# Side-chain preferences of a minibinder against myosin light polypeptide 6

The surface covered by the binder was a largely hydrophobic stretch of helices and connecting loops, edged by charged residues, in the C-terminal half of the smooth muscle isoform of myosin light polypeptide 6. All structures and effects on binding described here came from computation rather than experiment.

Target sequence: MCDFTEDQTAEFKEAFQLFDRTGDGKILYSQCGDVMRALGQNPTNAEVLKVLGNPKSDEMNVKVLDFEHFLPMLQTVAKNKDQGTYEDYVEGLRVFDKEGNGTVMGAEIRHVLVTLGEKMTEEEVEMLVAGHEDSNGCINYEELVRMVLNG

Starting binder, 92 residues: SLSEEEIEEIKEYVIEEFYELIEREAPEISVERIEESMEMLGEVLSELLAEIAEEEGLSVEDVKEYFLPRMLGFLRFMFLILQQMEEERRHN

The two are predicted to dock like this:
């Protein structure tokens, strides 16, 4: 199921149809990335190939895709954008997780935030960090990233 | 372990790549905010890289290829937090 509204889906279908040169309701695999970019996504070529199932290069201008199959691929690219951002943040925090247990020291986060945010008060930084520290002063960074991304 | 000269080389490389990456990947982060943070960022990155490099016996190339994208992800997350806190101040 897609997370897009009915109005969004209708607009996506209209844009998809602009790339349908033959009028048969289908586009070439090689057009898939262009359609996604016209609809406001910015996938890399590697991401486009992955959602298409990693087709061989000689299949790209032969195989076709209808809108019913395109829409879930667009949704996957949109969700991978968010999940790629999540993974980038988690992998960055993992550098400080020397024990590999999914946590980092809250003191390290405080130090970096105070240093990078020269104008931030210790009270502001403490309000963020203390809310996420366990009894050992450690923060579950996957949980922190999810909370910050949810807003 | 890495020499002090190698650590400085990595620091300069990481800062330059961070600047370029932000301009390319996240242009919505203001240039003034990035420049305001660069001096402090340089010192924080230098300390973190030196600490990591000493403990793992990594080559210069290993540190650049393995740790650069991870350090950038960490810093982008820190800036996201700082941005959200600043937006909350303005909204109130």
């Amino acid at each position: 199921m897609c997370d897009f509204t009915e109005d969004q889906t209708a607009e996506f279908k209209e844009a998809f149809q602009l790339f349908d040169r033959t009028g048969d309701g289908k586009i070439l695999y090689s057009q898939c990335g262009d359609v996604m970019r016209a609809l406001g996504q910015n996938p890399t070529n590697a991401e486009v190939l992955k959602v298409l199932g990693n087709p061989k290069s000689d299949e790209m201008n032969v195989k076709v895709l209808d809108f019913e199959h395109f829409l879930p691929m667009l949704q996957t690219v949109a969700k991978n954008k968010d999940q790629g951002t999540y993974e980038d943040y988690v992998e960055g925090l993992r550098v400080f997780d020397k024990e590999g247990n999914g946590t980092v020291m809250g003191a390290e986060i405080r130090h970096v935030l105070v240093t990078l945010g020269e104008k931030m008060t210790e009270e502001e930084v403490e309000m963020l960090v203390a809310g996420h520290e366990d009894s050992n002063g450690c923060i579950n960074y996957e949980e922190l990233v999810r909370m910050v991304l949810n807003g | 372990s890495l020499s002090e000269e190698e650590i400085e080389e990595i620091k300069e490389y990481v800062i330059e790549e961070f600047y370029e990456l932000i301009e390319r990947e996240a242009p919505e982060i203001s240039v003034e905010r990035i420049e305001e943070s660069m001096e402090m960022l340089g010192e924080v990155l230098s300390e973190l890289l030196a600490e990591i490099a000493e403990e793992e016996g990594l080559s210069v190339e290993d540190v650049k290829e393995y740790f650069l994208p991870r350090m950038l992800g960490f810093l982008r997350f820190m800036f996201l937090i700082l941005q959200q806190m600043e937006e909350e101040r303005r909204h109130n």

Binder helix 3 supplied most of the interface, laying F74, F77, M78 and I81 against a surface that included target L93, V112, L113 and V148. Helix 2 ran alongside, reaching target F96, T115 and L116. Each round modified the incumbent, the best design so far, and was ranked against it. All substitutions were in the binder.

## The hydrophobic surface and its edge

Round 1 combined V44L/M78V/E88R. M78 had rested on target V112, L113 and L116, whereas V44 and E88 had no stable partners. The variant ranked higher and became the incumbent. L44 reached target F96, V78 lost target L113, and R88 remained unengaged. The added helix 2 packing may have helped, but the round did not separate the three substitutions.

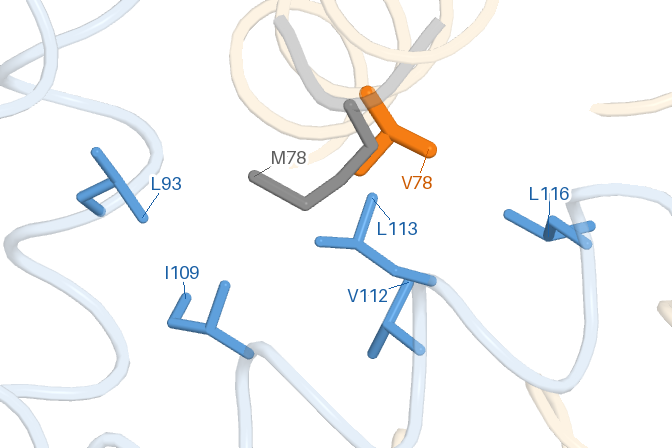
M78V, with the old side chain in gray, the new one in orange and target L93, I109, V112, L113 and L116 in blue. Here and below, any dashes link polar atoms that lie close in one sampled model; only those that persist from model to model count as bonds in the text.

Round 2 introduced M85W where methionine had touched target M120. It was predicted to be helpful and was carried forward. The broad indole ring covered target M120, E124, M127 and L128, probably burying more surface. Elsewhere, binder E36 gained a salt bridge to target K119, and binder S37 a hydrogen bond to the backbone of target G117.

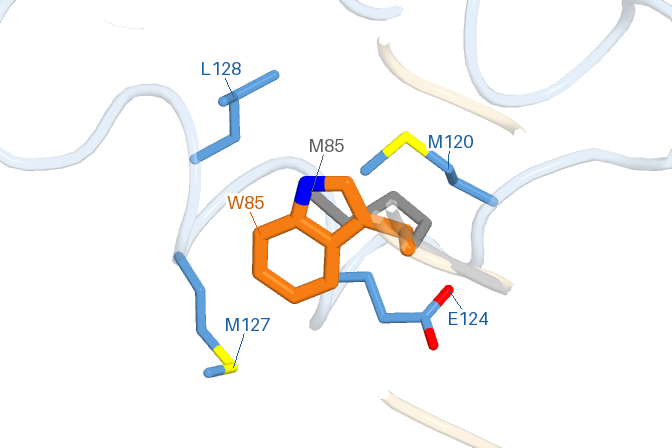
M85W with target M120, E124, M127 and L128.

## Helix 2 against the target loop

Round 3 tested S37L, replacing a serine that lay against target L116 and hydrogen-bonded to target G117. The variant ranked far lower. Leucine still touched L116, but its side chain could not form the hydrogen bond, and the salt bridge from binder E36 also disappeared.

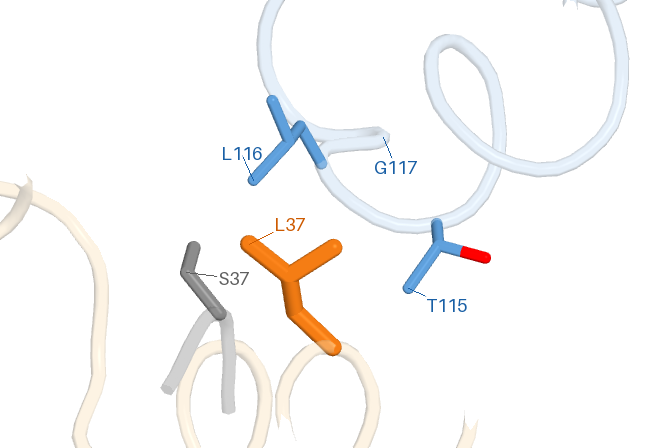
S37L with target T115, L116 and G117.

In round 4, S37T replaced the same loop-bound serine. This was predicted to be harmful. Despite its hydroxyl, threonine retained only the contact with target L116, and binder E36 again lost its salt bridge. Branching may have kept the hydroxyl from orienting toward the loop.

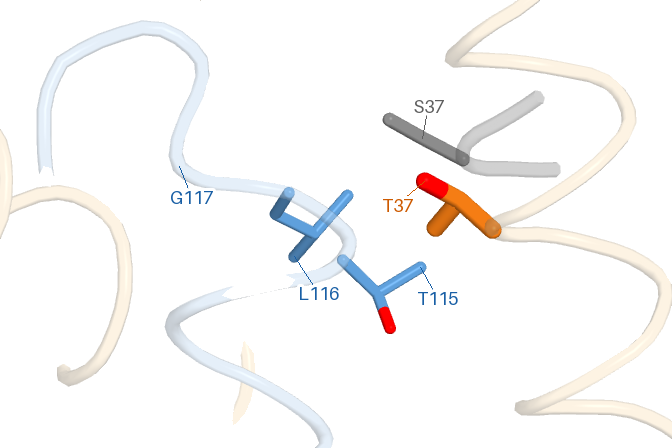
S37T beside target T115, L116 and G117.

Round 5 exchanged that serine's hydroxyl for an amide with S37N. The design ranked lower. Asparagine preserved the bond to target G117 but left target L116, and the binder E36 salt bridge was lost. The hydrogen bond alone appeared insufficient.

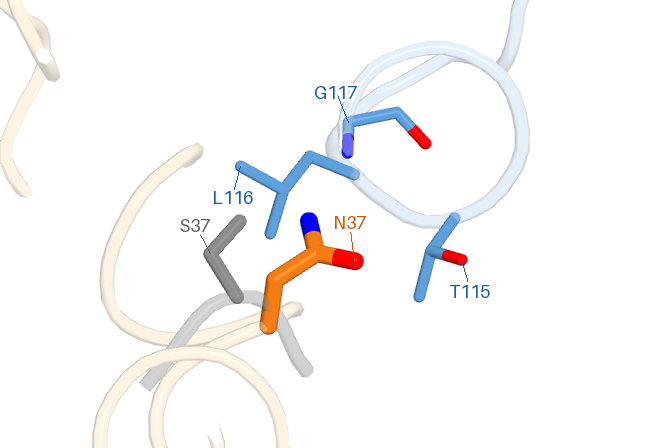
S37N near target T115, L116 and G117, with the old binder superposed on the new pose.

Round 6 placed a branched hydrocarbon at the same site with S37I. It ranked below the incumbent. Isoleucine touched target L116 without bonding to the loop, while binder E36 and L41 lost their contacts with target K119 and L116, respectively. Serine stayed, its advantage probably lying in compact packing combined with a hydrogen bond.

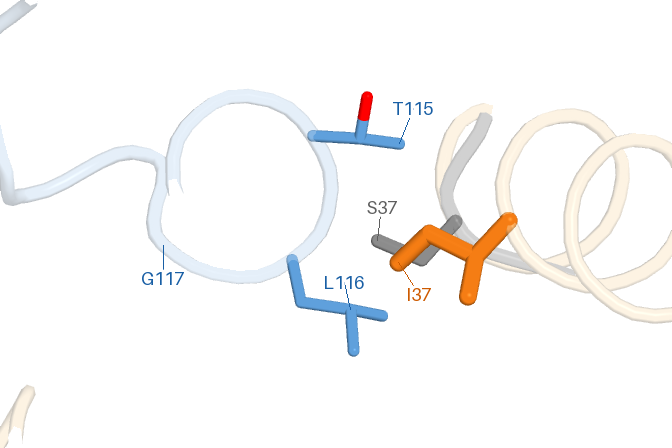
S37I against target T115, L116 and G117.

## The helix 3 core and its surroundings

Round 7 made I81F at a position surrounded by target L113, M120, L128 and V148. The prediction was strongly harmful. Phenylalanine lost M120 while keeping the others, and the polar links from binder E36 and S37 broke. The ring may have been too bulky to let the neighboring loop settle.

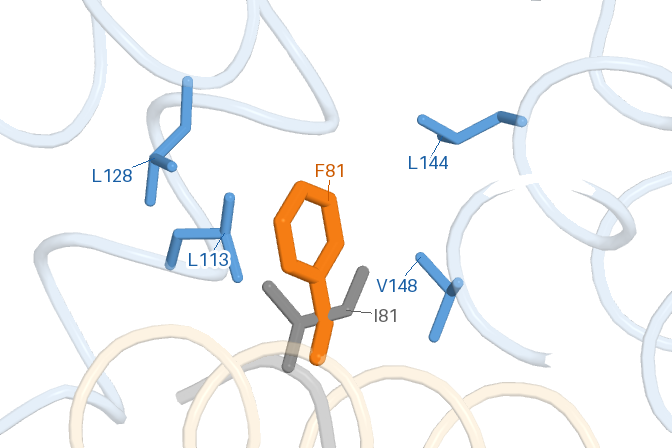
I81F among target L113, L128, L144 and V148, with the old binder superposed on the new pose.

In round 8, F77V replaced a ring that spanned target Y89, L93, L144, V145 and V148. This variant ranked much lower. Valine reached only Y89, presumably leaving a hydrophobic pocket unfilled.

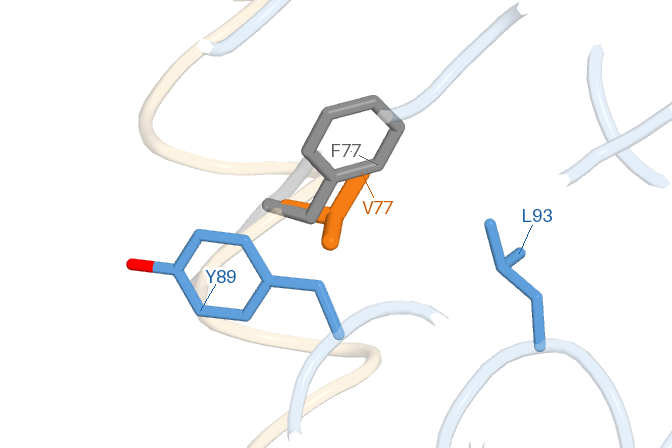
F77V with target Y89 and L93, the old binder overlaid on the new pose.

Round 9 introduced I29K in a binder loop, where isoleucine had leaned on target G117. It was predicted to be harmful. Lysine only grazed target E118, and binder S37 and M40 both lost packing against target L116, suggesting that I29 helped seat helix 2.

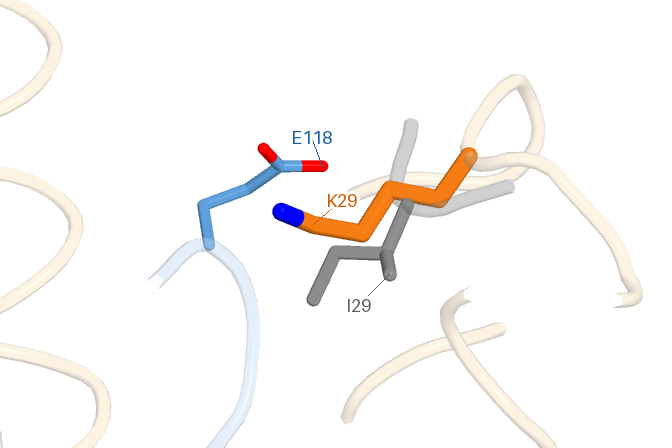
I29K near target E118, with the old binder overlaid on the new pose.

Round 10 combined L48K/F67Q/I81T. L48 had covered target V95 and F96, F67 had brushed V95, and I81 had occupied its hydrophobic pocket. The combination ranked far lower. K48 kept F96 and formed a salt bridge with target E108, Q67 remained marginal, and T81 retained only target L113. Lost nonpolar packing likely outweighed the new charge pair, although no single substitution could be blamed.

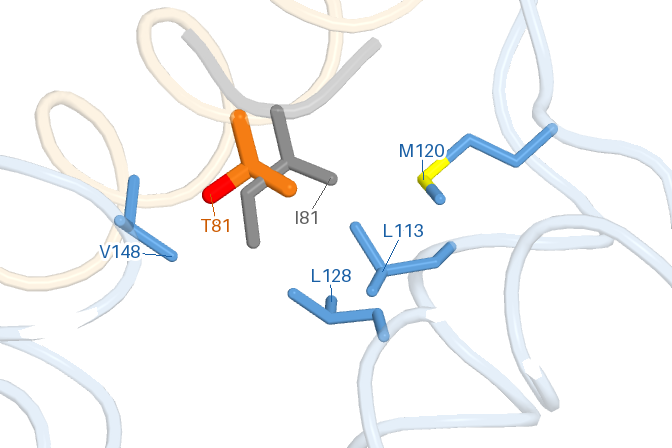
I81T with target L113, M120, L128 and V148.

Round 11 tried I81Y in the pocket lined by target L113, M120, L128 and V148. The variant ranked lower. Tyrosine extended to target L144 and M147 but, like phenylalanine, gave up M120, and binder E36 and S37 lost their polar links. Greater reach apparently did not compensate for a disturbed loop.

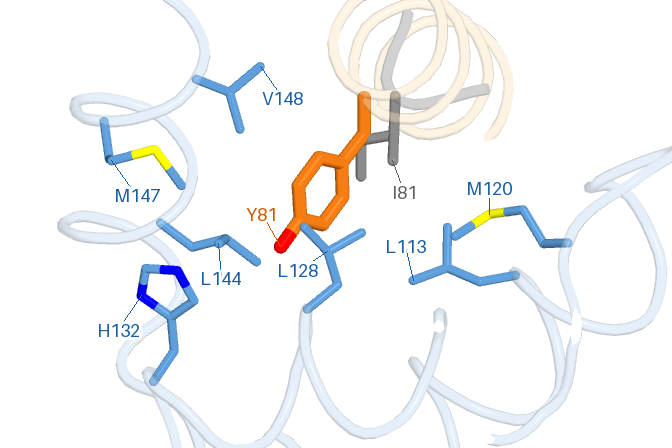
I81Y among target L113, M120, L128, H132, L144, M147 and V148.

In round 12, L82Y replaced a leucine lying against target K119 and M120. The predicted effect was harmful. Tyrosine hydrogen-bonded to the backbone of target V112 and L113 and contacted target L113, L116, G117 and M120, while binder L41 lost L116. These contacts did not readily explain the result.

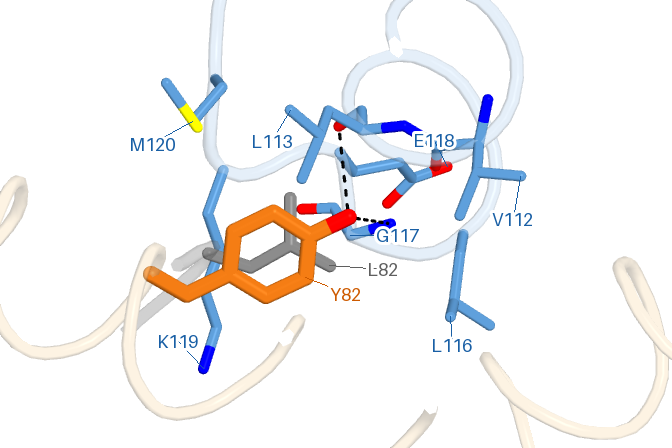
L82Y with target V112, L113 and the loop from L116 to M120.

## The rim at target D82 and the adjoining core

Round 13 applied E25M to the incumbent from round 2, at a helix 1 position with no persistent target contact. The variant ranked higher and took its place. M25 settled against target D82, which also gained a salt bridge with binder R24. Removing a negative charge near the aspartate plausibly eased this approach.

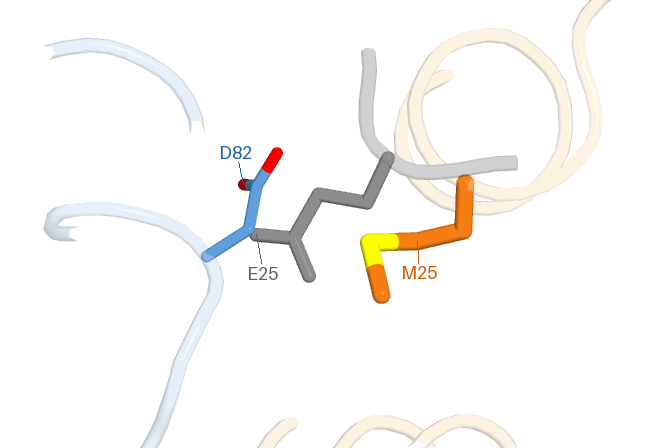
E25M beside target D82, with the old binder superposed on the new pose.

Round 14 restored the starting residue with V78M, where valine had touched target V112 and L116. This was predicted to be helpful and was retained. Methionine regained target L113, as did binder L82, probably because the longer, flexible chain fitted the surface better. The gain in round 1 may therefore have come despite M78V.

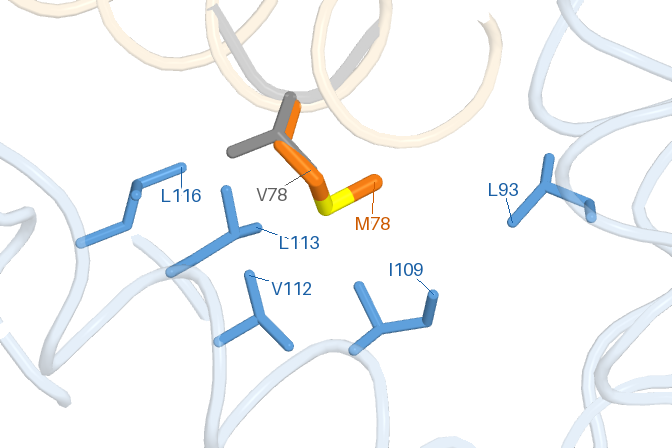
V78M with target L93, I109, V112, L113 and L116.

Round 15 tested R76I, replacing an arginine hydrogen-bonded to the backbone of target D82. The design ranked far below the incumbent. Isoleucine met target Y89, the pose shifted, and binder R24 and I29 lost target D82 and G117, respectively. The arginine may have helped fix the binder's orientation.

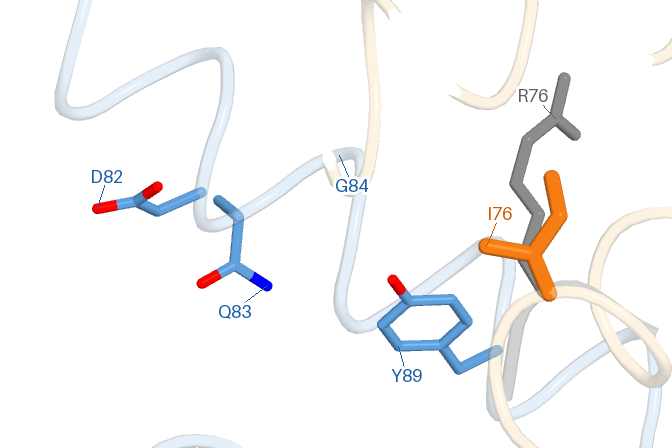
R76I near target D82, Q83, G84 and Y89.

## The pocket and loop around target M120

Round 16 made the isomeric change I81L amid target L113, M120, L128 and V148. It ranked lower. Leucine kept only L113 and V148. Every replacement at this position had lost M120, suggesting that shape mattered as well as hydrophobicity.

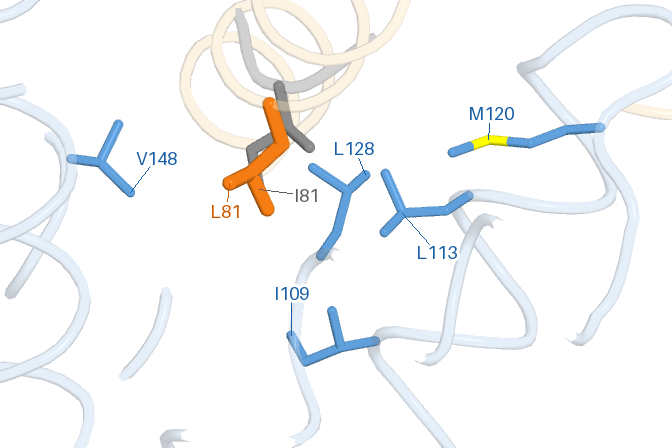
I81L with target I109, L113, M120, L128 and V148.

Round 17 applied S37N to the incumbent now carrying M25 and M78, in which serine engaged target L116 and G117. It was predicted to be harmless, ranking about the same, and serine was kept. Asparagine this time held L116 and hydrogen-bonded to the backbone of target T115 and G117. The contrast with round 5 suggested that its fit depended on the surrounding design.

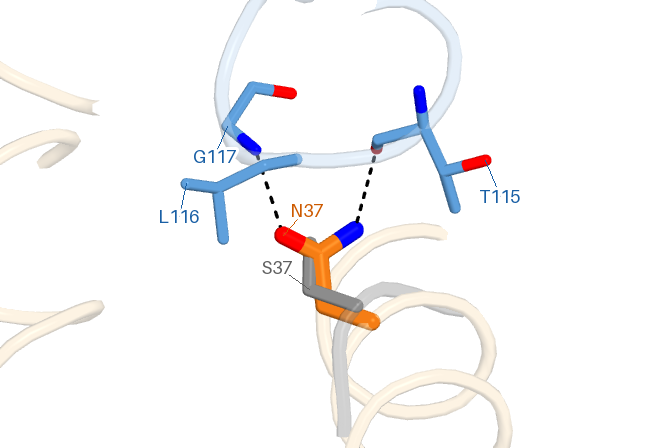
S37N beside target T115, L116 and G117.

## The whole interface

The best design was that of round 14, which carried E25M/V44L/M85W/E88R relative to the start. It ranked far higher than the starting binder, and its interface was predicted with confidence.

Final sequence: SLSEEEIEEIKEYVIEEFYELIERMAPEISVERIEESMEMLGELLSELLAEIAEEEGLSVEDVKEYFLPRMLGFLRFMFLILQQWEERRRHN

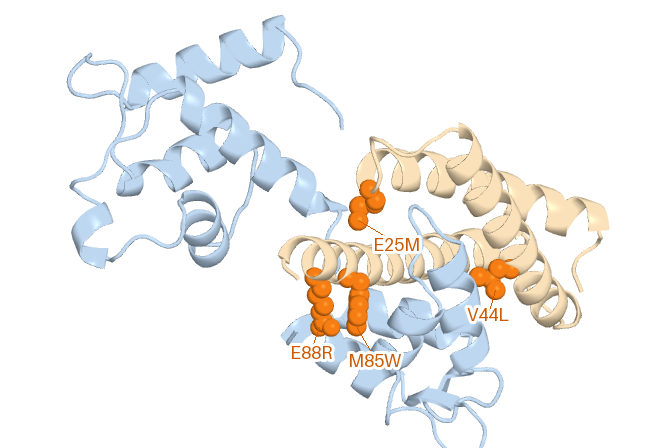
The final complex, with the target in pale blue, the binder in pale orange and side chains that differ from the start as orange spheres.

The predictions favored a closely fitted hydrophobic face on binder helix 3: an aromatic ring at F77, a long flexible chain at M78, isoleucine at 81, leucine over tyrosine at 82, and a broad ring at W85. Binder F74, L44 and L48 covered target F96, although none was tested alone. Around this core, the preferred binder had a small hydrogen-bonding residue at 37 and nonpolar I29 against target G117, with uncharged M25 and hydrogen-bonding R76 beside target D82. The predictions argued against shortening the side chain at 77 or 78, placing rings or polar groups at 81, putting branched side chains at 37, and trading the polar contact of R76 for hydrophobic packing.